Nanobody substitutions against a Clostridiaceae nucleotidyltransferase family protein

Target sequence: MQLINQLKEKRNEIHRIAKLYGVVKLCLFGSVVREEDNENSDVDFLVEFEEGRTLFDLIRLKQDLESLLNKPVDVVTEKSLHPLLREKIEIEAVQI

Starting nanobody, numbered sequentially along its chain: EVQLVESGGGLVQAGGSLRLSCVASGITFKNAPMAWYRQPPGNERDWVATIYRKITVYADSVKGRFTVSRDNAKNTLYLQMNSLEPEDTATYYCWDALAEIWGQGTLVTVSS

A model of the two together, with the target as the first chain:
Amino acid sequence: MQLINQLKEKRNEIHRIAKLYGVVKLCLFGSVVREEDNENSDVDFLVEFEEGRTLFDLIRLKQDLESLLNKPVDVVTEKSLHPLLREKIEIEAVQI
Amino acid sequence: EVQLVESGGGLVQAGGSLRLSCVASGITFKNAPMAWYRQPPGNERDWVATIYRKITVYADSVKGRFTVSRDNAKNTLYLQMNSLEPEDTATYYCWDALAEIWGQGTLVTVSS
Repeated sequence: MQLINQLKEKRNEIHRIAKLYGVVKLCLFGSVVREEDNENSDVDFLVEFEEGRTLFDLIRLKQDLESLLNKPVDVVTEKSLHPLLREKIEIEAVQI
Repeated sequence: EVQLVESGGGLVQAGGSLRLSCVASGITFKNAPMAWYRQPPGNERDWVATIYRKITVYADSVKGRFTVSRDNAKNTLYLQMNSLEPEDTATYYCWDALAEIWGQGTLVTVSS
């Protein structure tokens, strides 16, 4: 089973964790979405937080998702991406 | 807590080279978008370069002369500056775009 499909099977749990930390939009991107992932690949999330959330929420979100998925997780936000990068990532991003 | 410390600035003659370093301390994120900015005397802070994973992007004014790189094992961001011009004189700042944290800056002065 491809990793993207395994992530979709855990969608409810991923969303529960995301909501705990104030995530209002949750997308996958990177090698998982392009189906270029391997056993060592990170799972890349593009997230949008509700107002008032801090770096601590991002760190805890990352940690809890890593525990759920037993894989390295990277979390980035749209505002953290320079405009020249954002275009490429948002084109491939898939809402989950 | 995240802190960024730049180093490597100094006085250099036009045409010369410098390598700036930015060491991240505290909690760092693998593959966080990292950037260099610079603030010329009396001016606003200008974007220089960004690195995210394997992708680098540069301001037109430095393209071909500056190279941004990172060593995740050392939590260090680099800026290699070649063919320096007096217009490159500025305080250079490291920026962690996820943590939204600036370093304190390192001054580069390029003399003619």

All structures and binding effects here are computed, not measured.

Step 1. Problem: What do K30I in the binder's CDR1 and E100D in CDR3 do to the starting design? Solution: The pair is computed to be very unfavorable, and no reliable complex emerges. K30 only grazes target D42, while E100 forms a salt bridge with target K79. The shorter aspartate may fail to reach K79, but neither substitution is tested alone. The starting design remains the incumbent, the best so far.

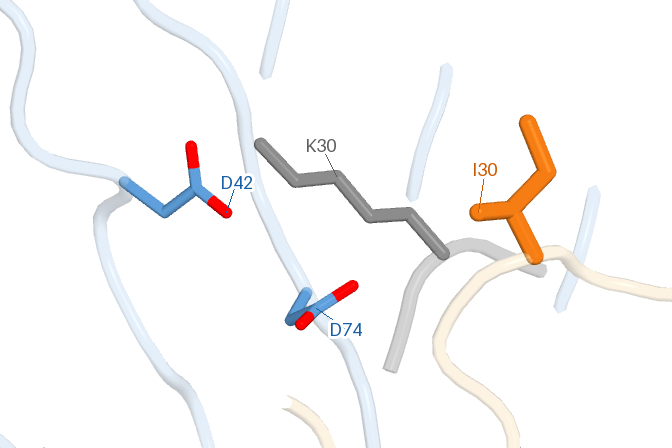
K30I near target D42 and D74, with the old side chain gray, the new one orange and target residues blue. Each close-up shows one of several predicted models, with close polar atoms joined by dashes; the discussion ignores those that don't recur across predictions.

Step 2. Problem: How does the binder fare with F29Y in CDR1 and R53K in CDR2? Solution: Predicted binding is stronger, and this becomes the incumbent. Binder F29 lies against target L55 and I59, whereas tyrosine meets L58 and K62 and hydrogen-bonds to D74 and the V75 backbone. K53 keeps the arginine's salt bridges to target D44 and D74 and adds D42. Binder I27, L98 and A99 each lose a hydrophobic contact, which the new polar interactions together may outweigh.

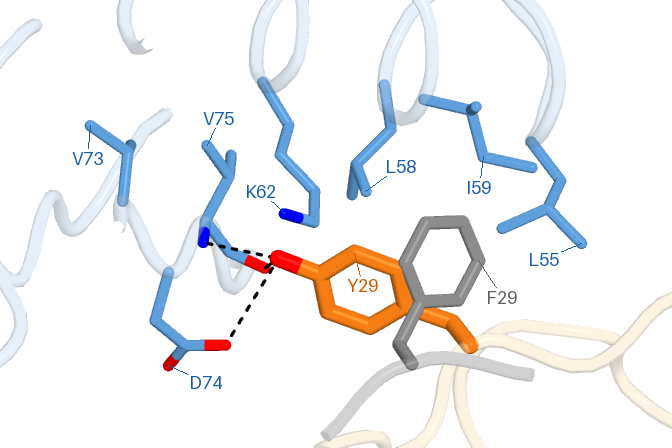
F29Y with target residues including L55, L58, K62, D74 and V75.

Step 3. Problem: What follows from K53E and I55L, both in CDR2? Solution: The variant scores far below the incumbent and has no dependable pose. I55L is a conservative change at a contact with target L85. K53E puts a negative charge where lysine pairs with three target aspartates, so repulsion is the likelier cause.

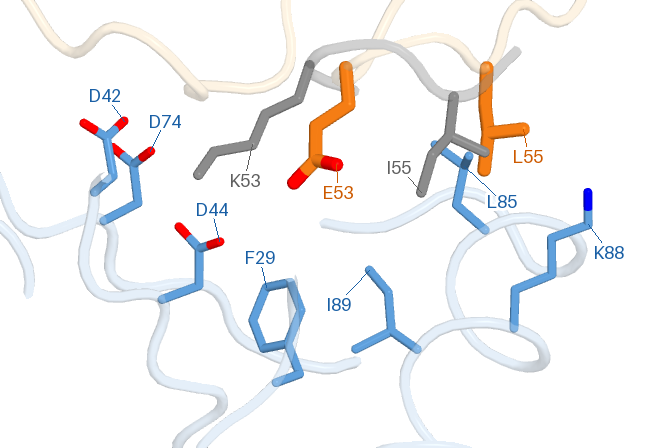
K53E and I55L with target residues including D42, D44, D74 and L85.

Step 4. Problem: What happens with Y52I in CDR2 and A97W in CDR3? Solution: Predicted binding is much weaker, with no convincing placement on the target. Y52 touches target F29, V76, L85 and I89 and hydrogen-bonds to D74, and isoleucine offers neither its ring nor its hydroxyl. Tryptophan may also be too bulky where A97 meets target S80.

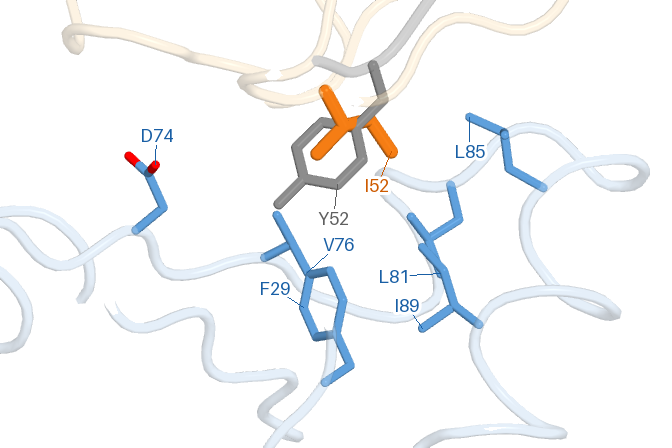
Y52I with target F29, D74, V76, L81, L85 and I89.

Step 5. Problem: What is the effect of L98F in CDR3? Solution: It is inferior to the incumbent by the score. Phenylalanine keeps the leucine's contacts with target L58 and S80 and adds V76, so the contacts do not account for the decline.

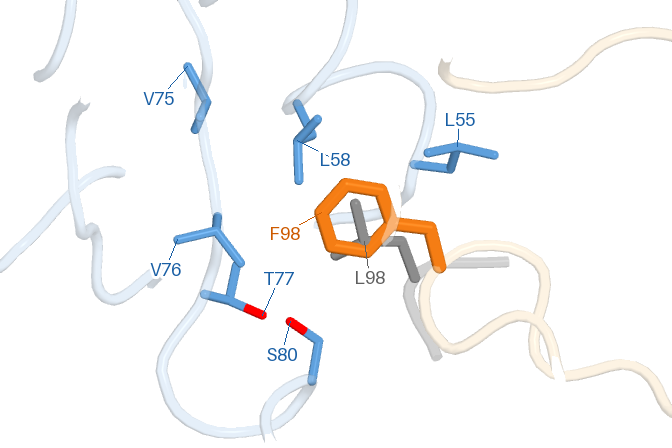
L98F with target residues including L58, V76 and S80.

Step 6. Problem: How does P33V in CDR1 compare? Solution: It is computed to be unfavorable. Proline rests against target V76 and S80, which valine only brushes. Binder Y29 and Y52 lose their hydrogen bonds to D74, and T50 leaves H82. New contacts appear, including Y52 to target D44 and the T56 backbone to K88, but evidently do not compensate. Proline's rigid ring may help set the loop's fit.

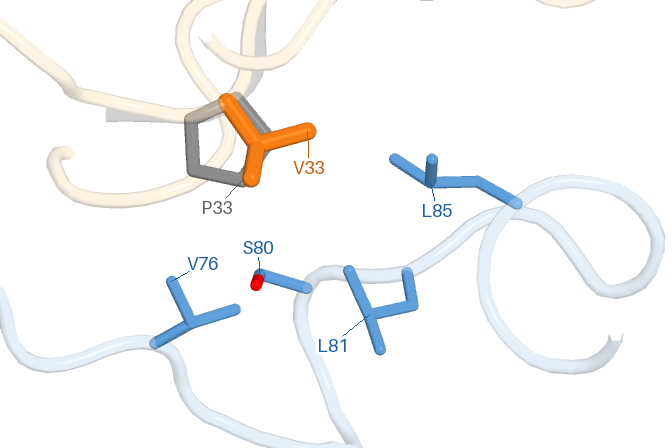
P33V with target V76, S80, L81 and L85.

Step 7. Problem: What does L98S in CDR3 do? Solution: Predicted binding weakens. Leucine sits against target L58 and S80, while serine makes only glancing contact with L55 and L58. Although binder Y29 picks up target V75, a small polar side chain probably leaves this hydrophobic patch poorly covered.

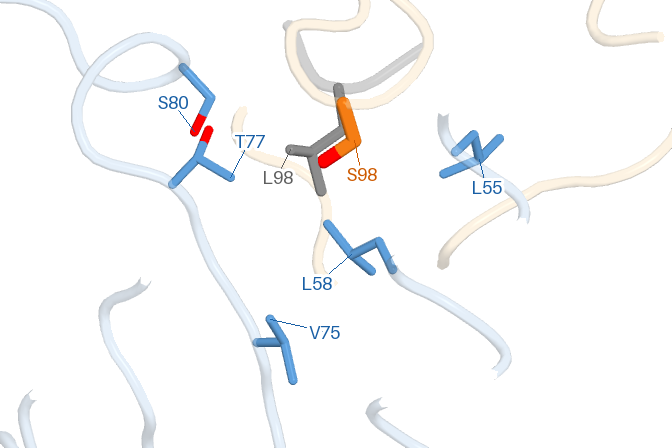
L98S with target residues including L55, L58 and S80.

Step 8. Problem: What comes of pairing Y52F in CDR2 with L98I in CDR3? Solution: The pair scores below the incumbent. F52 preserves the tyrosine's packing but has no hydroxyl to bond with target D74. I98 keeps target L58 and loses S80, and binder Y29 also loses its bond to D74. Any of these losses could contribute.

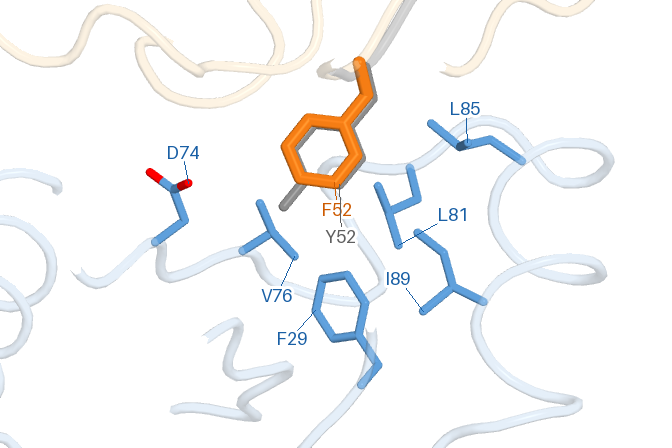
Y52F with target F29, D74, V76, L81, L85 and I89.

Step 9. Problem: How do Y52H in CDR2 and L98Y in CDR3 fare? Solution: Together they are inferior by the score. Y98 keeps target L58 and S80 and adds a hydrogen bond to the V75 backbone. The smaller, more polar H52, however, retains only V76 of the tyrosine's partners. Binder N31 also leaves D74 and P33 leaves V76, losses that plausibly exceed the gains.

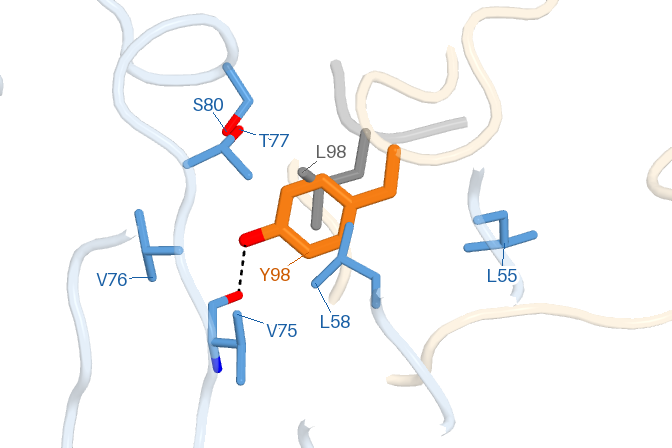
L98Y with target residues including L58, V75 and S80.

Step 10. Problem: What results from I55R and Y58K in CDR2? Solution: The pair is computed to be favorable, and both substitutions enter the incumbent. R55 keeps the isoleucine's contact with target L85, presumably through its long aliphatic stem, though its charge approaches the like-charged target R34. Binder Y58 only skims target L84, and K58 has no lasting partner. Binder V57 gains H82 while Y52 loses L85. These contacts give no clear reason for the gain.

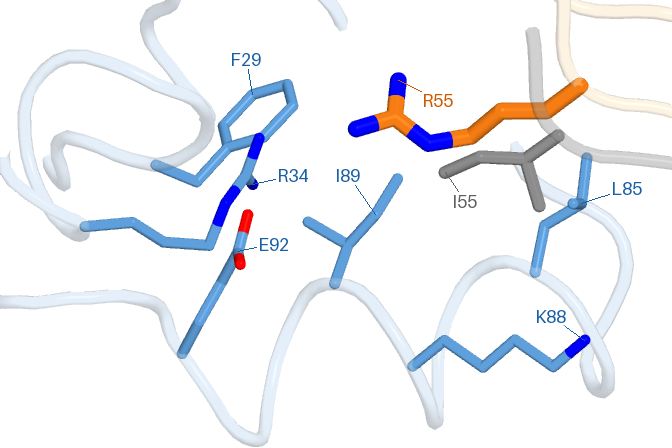
I55R with target F29, R34, L85, K88, I89 and E92.

Step 11. Problem: What do Y52F in CDR2 and E100H in CDR3 do? Solution: Predicted binding is weaker than the incumbent's. F52 still touches target F29, V76, L81 and I89 but gives up the hydrogen bond to D74. H100 finds no steady partner, so the salt bridge to target K79 goes too. Either polar loss may be responsible.

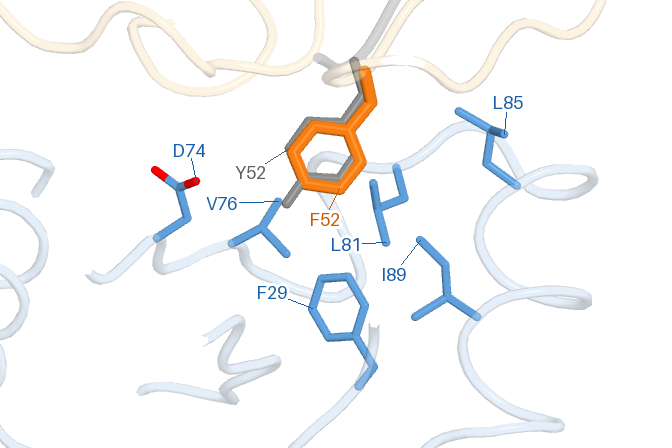
Y52F with target residues including F29, D74, V76, L81 and I89.

Step 12. Problem: What is the outcome of N31Q in CDR1 with K53N in CDR2? Solution: The score falls far below the incumbent's, and the binder cannot be placed with confidence. N31 hydrogen-bonds to target D74, and the longer glutamine may not fit that geometry. Neutral N53 cannot replace the lysine's salt bridges, so both substitutions probably disturb the same acidic patch.

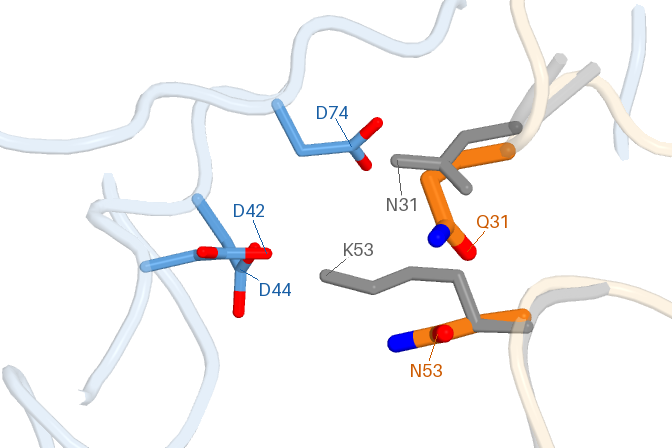
K53N and N31Q, laid onto the earlier design's pose, with target D42, D44 and D74.

Step 13. Problem: How does V57M in CDR2 compare? Solution: It scores below the incumbent. Valine contacts target H82, L84 and L85, while methionine keeps only the two leucines, though binder Y52 regains L85. A compact, branched side chain may suit this surface better than a long, flexible one.

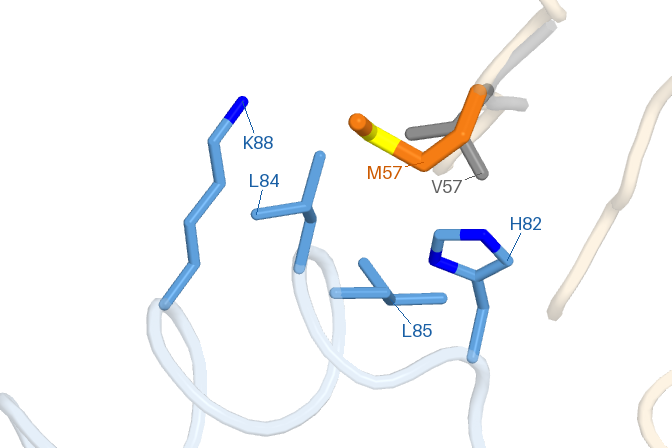
V57M with target H82, L84, L85 and K88.

Step 14. Problem: What does P33L in CDR1 do? Solution: It is computed to be highly unfavorable, leaving no reliable pose. Leucine is larger than the proline lying against target V76 and S80, and it frees the backbone. Taken with P33V, this suggests that hydrophobicity alone cannot replace proline's shape and rigidity.

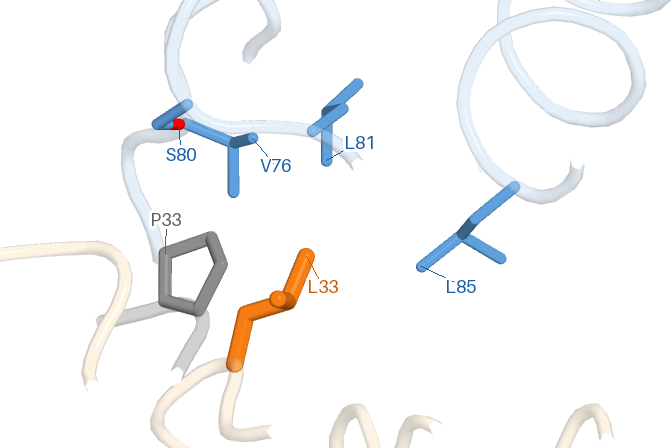
P33L with target V76, S80, L81 and L85.

Step 15. Problem: What happens when T50V in CDR2 accompanies A97L in CDR3? Solution: The variant is far inferior by the score. V50 keeps target H82 and adds L85, and L97 keeps S80 and adds L81. Elsewhere, binder N31 loses contact with target D74, and Y52 loses its hydrogen bond to it. The added hydrophobic packing may shift the binder away from that aspartate.

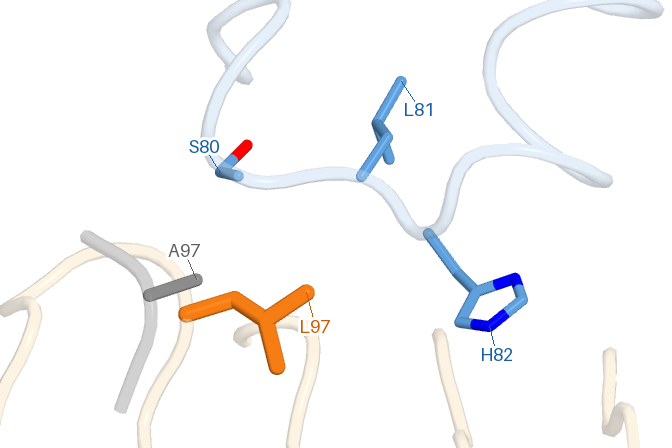
A97L with target S80, L81 and H82.

Step 16. Problem: How do Y29M in CDR1 and K53S in CDR2 fare? Solution: Predicted binding is far weaker, and no trustworthy complex forms. Methionine cannot make the tyrosine's hydrogen bonds to target D74 and the V75 backbone, and serine has no charge for the aspartates. Every variant without a positive residue at binder position 53 loses its pose, which implicates that charge, although each carries a second substitution.

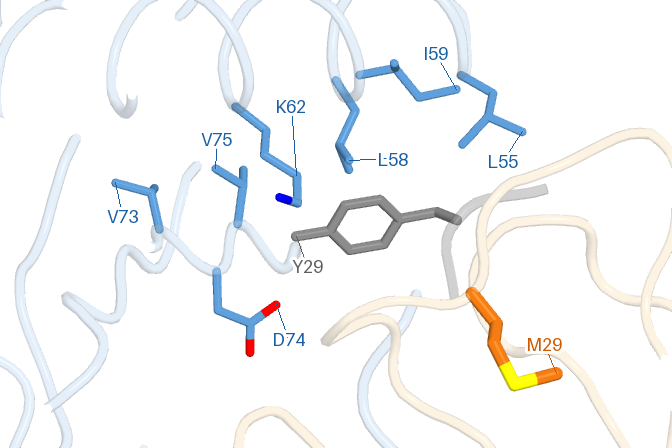
Y29M with target residues including L58, K62, D74 and V75.

Step 17. Problem: What is the effect of T50E in CDR2? Solution: It scores far below the incumbent, with no well-defined pose. Threonine sits against target H82, close to hydrophobic L85. A longer, charged side chain may be hard to accommodate there without burying its carboxylate.

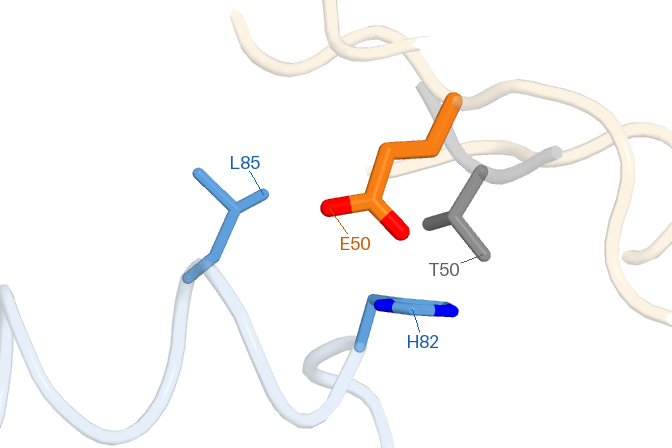
T50E with target H82 and L85.

Step 18. Problem: What does L98F in CDR3 do in the present incumbent? Solution: It is superior by the score and is kept. Leucine touches target L58, T77 and S80, while phenylalanine spans L55, L58, V76 and S80. Binder Y29 moves from L58 and K62 to L55 and I59, giving up its hydrogen bond to D74, and binder R55 gains target F29. Broader hydrophobic coverage may explain the gain. The same substitution is unfavorable in step 5, so its value appears to depend on I55R, Y58K or both.

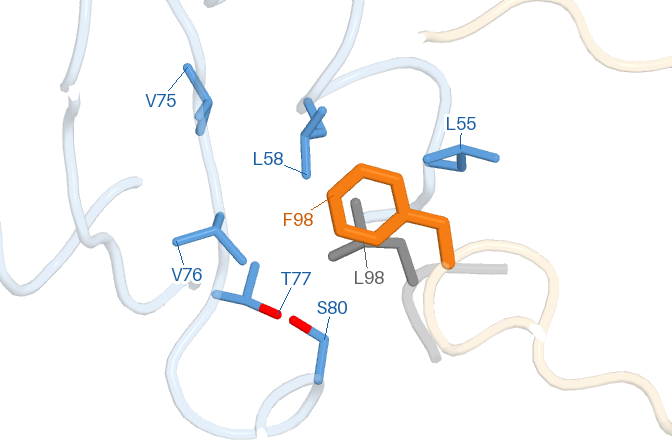
L98F with target L55, L58, V75, V76, T77 and S80.

The best design overall carries F29Y, R53K, I55R, Y58K and L98F. It scores far above the starting design, and its interface is predicted with confidence.

Final sequence: EVQLVESGGGLVQAGGSLRLSCVASGITYKNAPMAWYRQPPGNERDWVATIYKKRTVKADSVKGRFTVSRDNAKNTLYLQMNSLEPEDTATYYCWDAFAEIWGQGTLVTVSS

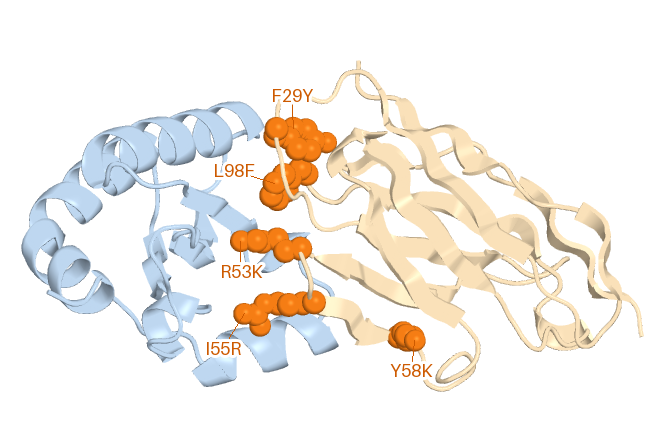
The final complex, with the target pale blue, the binder pale orange and the side chains that differ from the start as orange spheres.

For this target, the predictions favor a positive residue at binder position 53, here lysine, facing target D42, D44 and D74, with binder N31 hydrogen-bonding to D74. Two other salt bridges feature in the final model: binder E100 with target K79, and binder R55 with target E92.

The hydrophobic surfaces appear to suit aromatic side chains. Binder Y29 covers target L55 and I59, and binder Y52 covers target F29, V76 and L81. Position 98 needs a sizable nonpolar residue against target L58, with phenylalanine favored only in the presence of R55 and K58. Framework W47 rests on target H82 and L84.

The predictions favor compact residues elsewhere: binder P33 against target V76, S80 and L81, T50 against H82, V57 against L84 and L85, and A97 against S80. Single substitutions argue against valine or leucine at binder position 33, glutamate at 50, methionine at 57 and serine at 98. Paired substitutions, less conclusively, argue against removing the positive charge at 53, replacing Y52 or E100, or enlarging A97.